# Nanobody mutants against a Streptomyces antibiotic biosynthesis monooxygenase family protein

Target sequence: MIELADVDETSPYPKQLLEETGPVVLVNTIVAPDGKVAEVLAAWTQDSVYFKRQPGFISAQMHKGVGSSRALMNIAVWESAGHLHAALTSPEFAGAAERYPDGTVAHPHLYERLAVQGVCVG

Starting nanobody, numbered sequentially like the target: QVQLVETGGGLVQAGGSLRLSCVASGGTLSDYNVGWFRQAPGKERDFVAGINTDGSDIYYQDSVKGRFTISRDNAKNTVYLQMNSLKPEDTAVYYCKAVDALLGPLVPGAYVWGRGTLVTVSS

A model of the two together, with the target as the first chain:
Amino acid sequence: MIELADVDETSPYPKQLLEETGPVVLVNTIVAPDGKVAEVLAAWTQDSVYFKRQPGFISAQMHKGVGSSRALMNIAVWESAGHLHAALTSPEFAGAAERYPDGTVAHPHLYERLAVQGVCVG
Amino acid sequence: QVQLVETGGGLVQAGGSLRLSCVASGGTLSDYNVGWFRQAPGKERDFVAGINTDGSDIYYQDSVKGRFTISRDNAKNTVYLQMNSLKPEDTAVYYCKAVDALLGPLVPGAYVWGRGTLVTVSS
């Protein structure tokens, strides 16, 4: 099954999900066990079909690591952390962790778009 | 600390019925979503059905819809799986999983498994 590791231990992902927010960007890097990238992608695909039906879902884009990397990286946009939290805690999602092969580790973190003058819009 | 024990498994003829119970101790199930899972020999553990804390949201795997019913009685700290019209392919060890309704199934330590109960469906 999949295990989570925090990107920032001082602001853990489970705590971020409980914040009142506007739109959030989820960046989730998922590292597969050796030879299991396709199985991890299949499990993510099943999760993604479910997430696309949930209130507050905006978009998702999966990326594969370059070359022979075992990493996949999803960038998703949600209307708020609360919407994503509700999707993650539904009884329909109860079996999600078990769909992933043992040794799969994910590094999810939530971000808000940030405007930097002269560089990027928020 | 919540602990789960499944009961109600056994041998049954195809077309028959069984009712599984998942009884919690050391805490209350009322703060937990509960799922039933099953594992056939040589297979991975599959999700069967899930129920939220008050029973207002329920989900079934397609292969069991119309045959299985999940329910809960929070006063008895128990979740049930009524299995009707059983088929040989339903043969498995059945497990309940309690998932913290605030944290969800992906957070380490936010869930607990039962010990499992064997269901055998003969032709």

All structures and binding effects are computed estimates that only experiments could confirm.

## N52A

Binder N52, in CDR2, rests against target P91. The alanine mutant scores level with the parent sequence and is not adopted. A52 only grazes P91, but binder N33 and Y59 now reach the proline and may compensate, while D57 loses that contact.

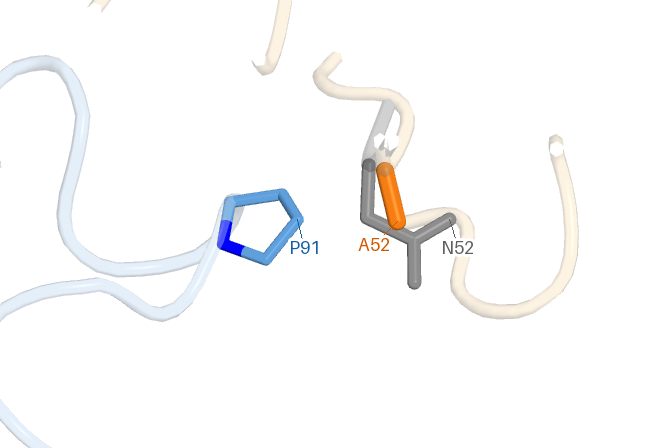
N52A beside target P91, with the old side chain gray, the new one orange and target residues blue. In every panel, a dashed line is a polar contact in that particular model; some don't hold up in repeat predictions, and the text doesn't count them.

## G50L + Y111F

Binder G50 (CDR2) lies at the fringe of target P91, and Y111 (CDR3) contacts target M1. This mutant scores far below the parent sequence. F111 keeps M1 and L50 meets target P91 and A94, but binder P105 loses target F93 and A94. The leucine may crowd out CDR3, although the two effects cannot be separated.

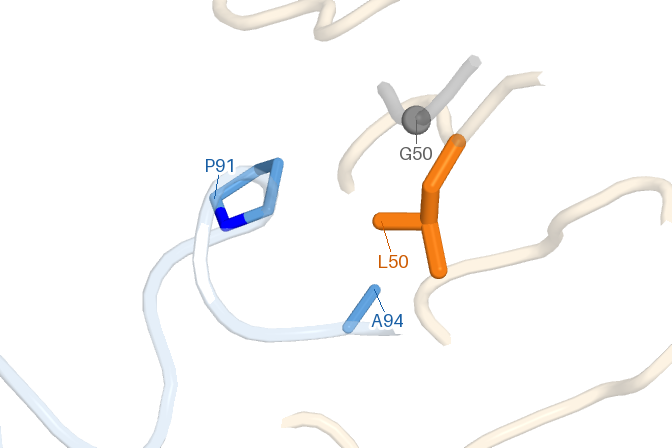
G50L with target P91 and A94.

## L102Y + G104Q

In CDR3, L102 lies against target L18 and hydrogen-bonds through its backbone to target H85, while G104 skims target L88 and T89. Together, the replacements are predicted to destabilize the complex severely. The nanobody shifts, Y102 finds no lasting contact, and Q104 meets target P14. Either larger side chain could be too bulky for the original loop position.

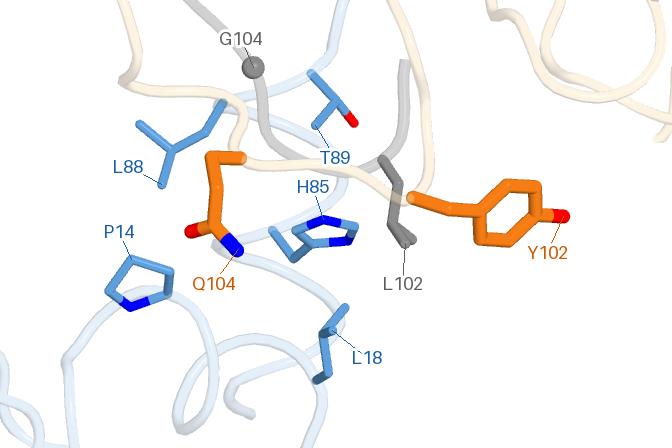
L102Y + G104Q with target P14, L18, H85, L88 and T89.

## Y59W + L102I

Binder Y59 (CDR2) contacts target E92, and L102 engages target L18 and H85. The mutant is a better predicted binder and becomes the parent sequence. Both new residues keep those contacts, and binder framework residue F47 gains target E92 and A94. Closer packing along this helix may explain the gain, but neither replacement can be credited individually.

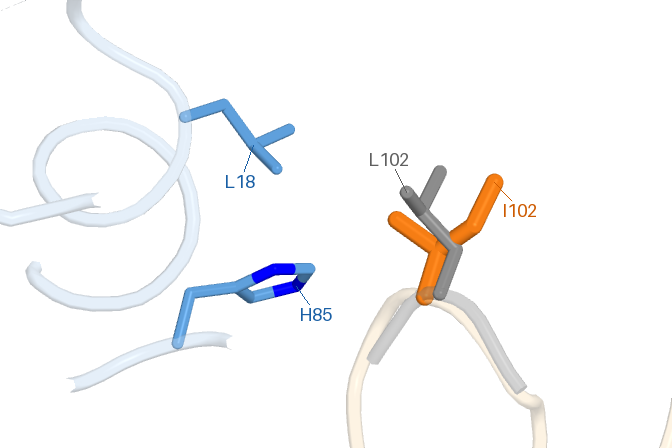
L102I with target L18 and H85.

## W59Y + V107W

The first replacement restores tyrosine against target E92, and the second enlarges CDR3 residue V107, which touches target P14. The pair scores below the parent sequence. W107 spreads across target L4, D6, Y13 and P14, yet binder F47 loses target E92 and A94, and binder F37 loses target E98. Weaker framework packing may outweigh the added loop contacts.

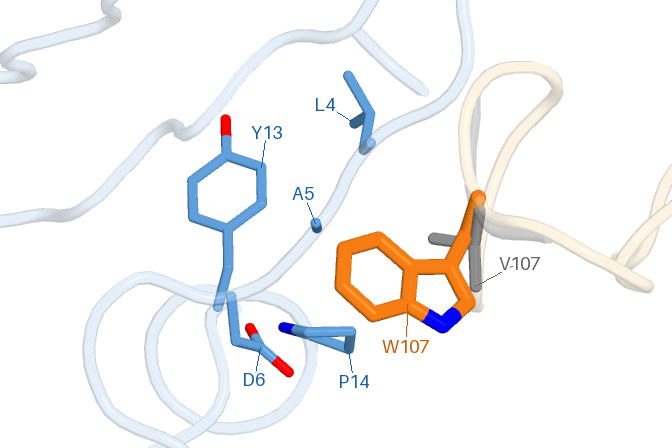
V107W with target L4, A5, D6, Y13 and P14.

## W59Y + L106I

Binder W59 contacts target E92, while L106 in CDR3 nestles among target L4, F93 and A97. This combination is a much poorer predicted binder. I106 no longer reaches F93, and binder K97 loses a hydrogen bond to the backbone of target A94. Isoleucine branches closer to the backbone and may fit less well, though the reversion at 59 could contribute.

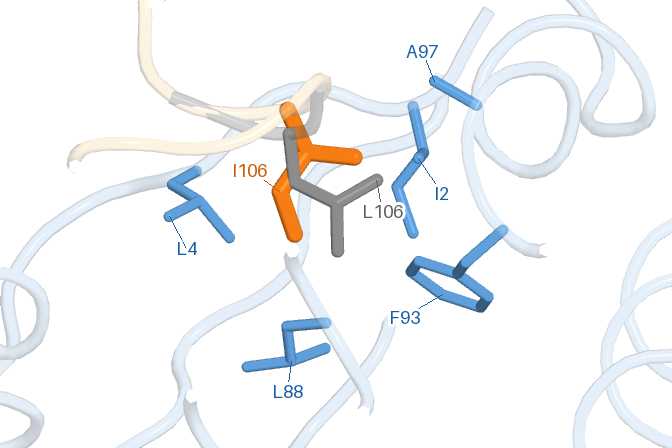
L106I with target I2, L4, L88, F93 and A97.

## W59Y + P105A

The same reversion beside target E92 accompanies a change to CDR3 residue P105, which sits against target F93 and A94. The score falls far below that of the parent sequence. A105 keeps F93 and forms a backbone hydrogen bond with target L88, but the nanobody moves and binder F37 loses target G95 and E98. Proline's rigid ring may help hold the loop in place, although its effect is not isolated.

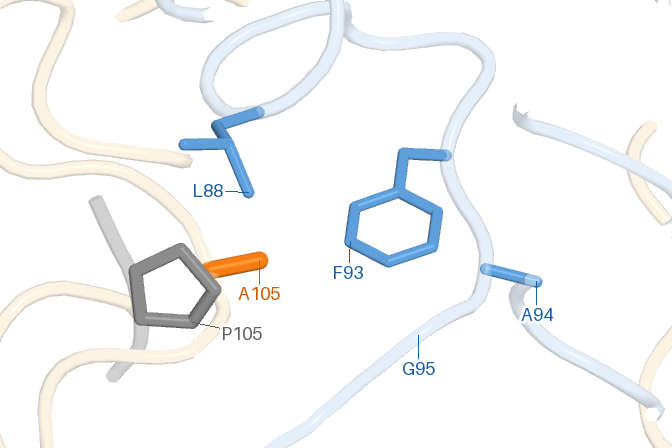
P105A with target L88, F93, A94 and G95.

## N33I

Binder N33, in CDR1, hydrogen-bonds to the backbone of target T89. Isoleucine here is predicted to stabilize the complex, and the parent sequence now carries N33I + Y59W + L102I. I33 gives up the hydrogen bond and presses against target T89 and P91. Covering the threonine methyl group and proline ring is probably worth more than a polar bond that water can also supply.

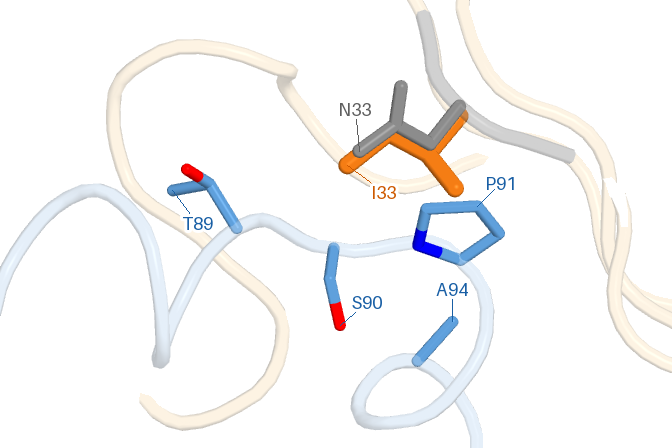
N33I with target T89, S90, P91 and A94.

## Y111M

In the current parent sequence, Y111 contacts target M1 and also hydrogen-bonds to target E3. The methionine mutant is a poorer predicted binder. It retains M1 but cannot make the bond to E3, which suggests that the tyrosine hydroxyl, and perhaps its rigid ring, is useful here.

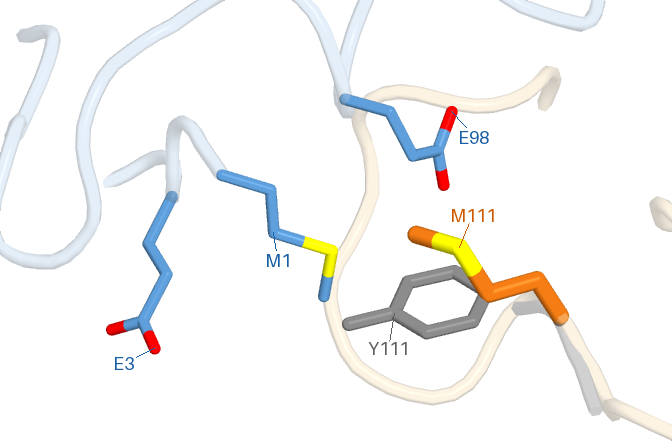
Y111M with target M1, E3 and E98.

## L106G

Binder L106 now makes a backbone-to-backbone hydrogen bond with target L4, in addition to touching L4, F93 and A97. With glycine, the mutant scores far below the parent sequence. No reliable binding arrangement emerges, plausibly because removing the side chain empties a hydrophobic site and loosens the loop.

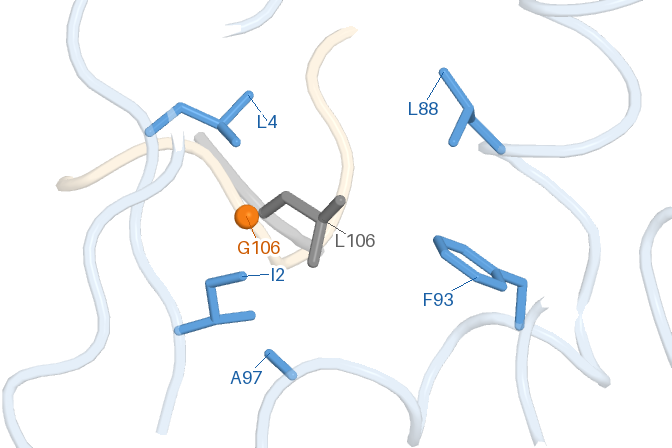
L106G laid onto the parent's pose, with target I2, L4, L88, F93 and A97.

## L106V

Valine shortens the binder leucine that bridges target L4, F93 and A97. The replacement is predicted to destabilize the complex, though less than glycine does. V106 preserves the backbone bond and the contacts with L4 and A97 but, like isoleucine, misses F93. Leucine's reach to that ring therefore appears to matter.

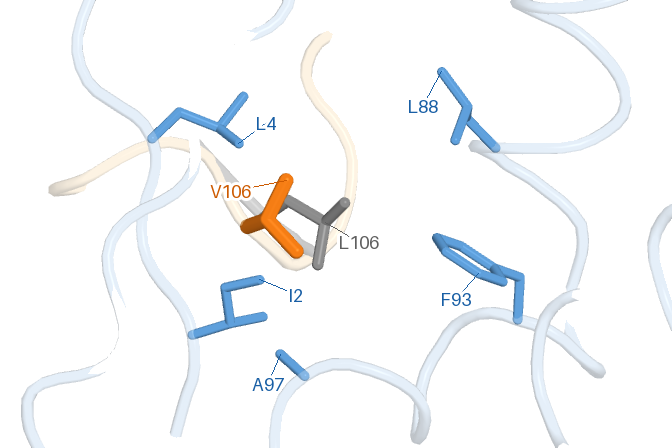
L106V with target I2, L4, L88, F93 and A97.

## I33Y + N52W

Binder I33 covers target T89 and P91, and N52 also touches P91. Making both aromatic yields a much poorer predicted binder. Y33 adds target S90 and A94, and W52 keeps P91, so the contacts alone do not explain the decline. Two large rings may crowd each other around one proline.

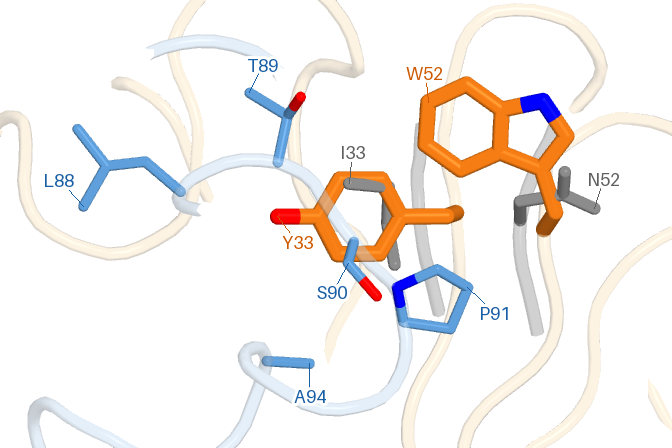
I33Y + N52W with target L88, T89, S90, P91 and A94.

## I51L + L106D

Binder I51 (CDR2) has only marginal contact with target P91, whereas L106 sits among target L4, F93 and A97. The mutant scores far below the parent sequence, and its placement on the target is uncertain. Burying a charged aspartate in a hydrophobic site is the likelier cause, though I51L is not tested alone.

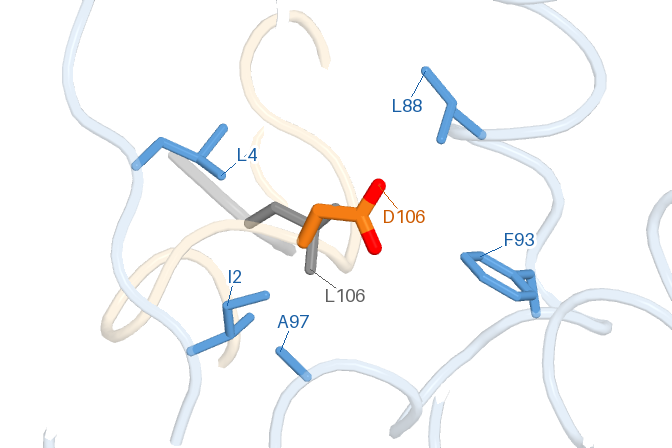
L106D with target I2, L4, L88, F93 and A97.

## G104Q + V107I

Binder G104 passes close to target L88 and T89, and V107 touches target P14. Strong destabilization of the complex is predicted for this pair. The nanobody shifts, neither new residue holds a steady contact, and binder F37 loses target G95 and E98. Both mutants containing Q104 shift, hinting that the loop needs glycine's small size or flexibility, but each carries a second replacement.

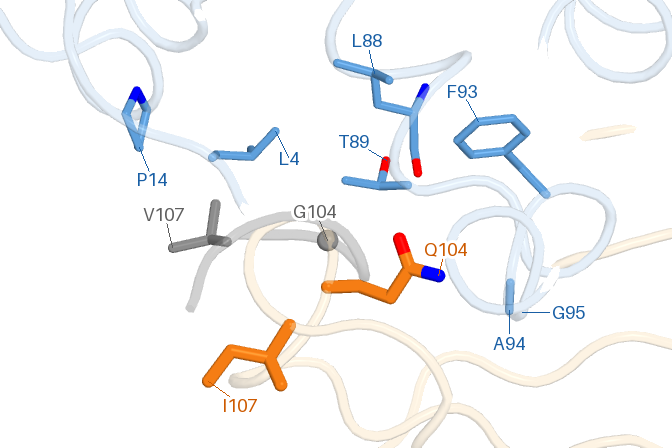
G104Q + V107I with target L4, P14, L88, T89, F93, A94 and G95.

## V99I + L103F

In CDR3, V99 brushes target A94, and L103 brushes target P14 and T89. Enlarging both gives a far poorer predicted binder. The model finds no dependable pose, so contacts offer no explanation, but the extra bulk may disturb the loop's shape.

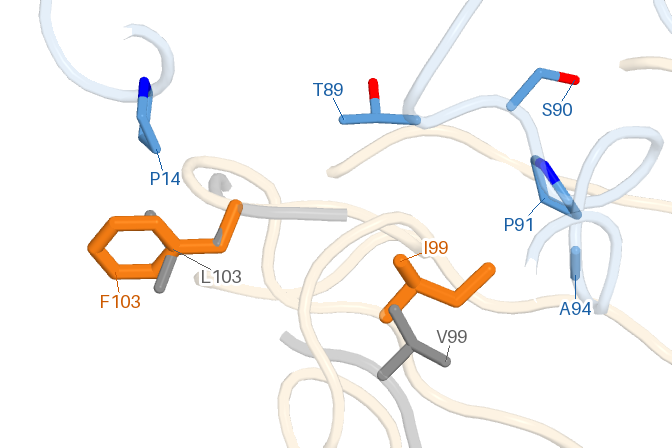
V99I + L103F with target P14, T89, S90, P91 and A94.

## L103A + P105S

Binder L103 is peripheral to target P14 and T89, while P105 lies on target F93 and A94. This mutant scores far below the parent sequence. It also lacks a well-defined pose, perhaps because the replacements together strip hydrophobic surface and rigidity from CDR3.

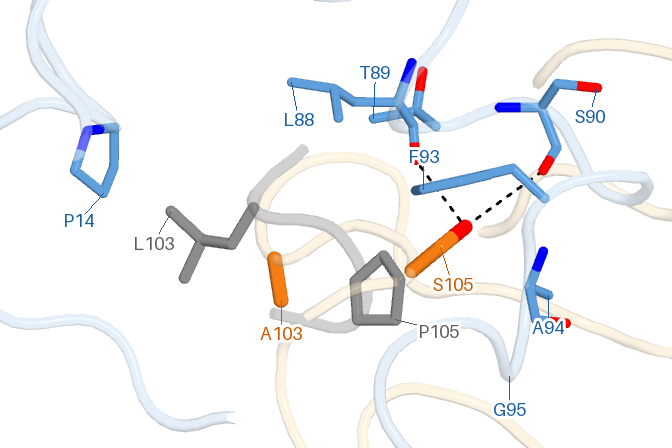
P105S + L103A with target P14, L88, T89, S90, F93, A94 and G95.

## Final design and target preferences

The best design carries N33I + Y59W + L102I. It scores far above the starting nanobody, and its interface is modelled with confidence.

Final sequence: QVQLVETGGGLVQAGGSLRLSCVASGGTLSDYIVGWFRQAPGKERDFVAGINTDGSDIWYQDSVKGRFTISRDNAKNTVYLQMNSLKPEDTAVYYCKAVDAILGPLVPGAYVWGRGTLVTVSS

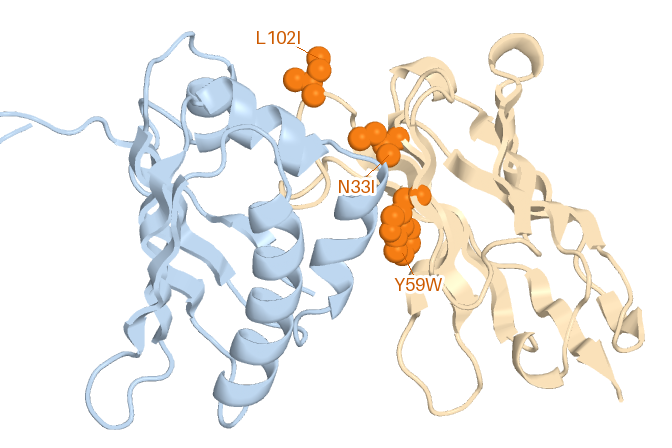
The final complex, with the target pale blue, the binder pale orange and side chains that differ from the start as orange spheres.

The predictions favor close, largely hydrophobic packing along target T89 to E98. Binder I33 covers T89 and P91, where isoleucine is preferred to asparagine and neighboring N52 tolerates alanine. Binder aromatics F37, F47, W59 and W113 line the helix from E92 to E98, and binder K97 forms a salt bridge with E98.

In CDR3, the predictions favor leucine at 106, which reaches target F93 while its backbone pairs with target L4, and tyrosine at 111, which bonds to target E3. Aliphatic I102 and V107 cover target L18 and P14. Binder G104 and P105 appear worth keeping, although that evidence comes only from paired replacements.

The predictions argue against shortening or charging binder position 106, removing the proline at 105, or adding much bulk around target P91 or within CDR3. Additional contacts do not by themselves make a better predicted binder, particularly when existing ones are displaced.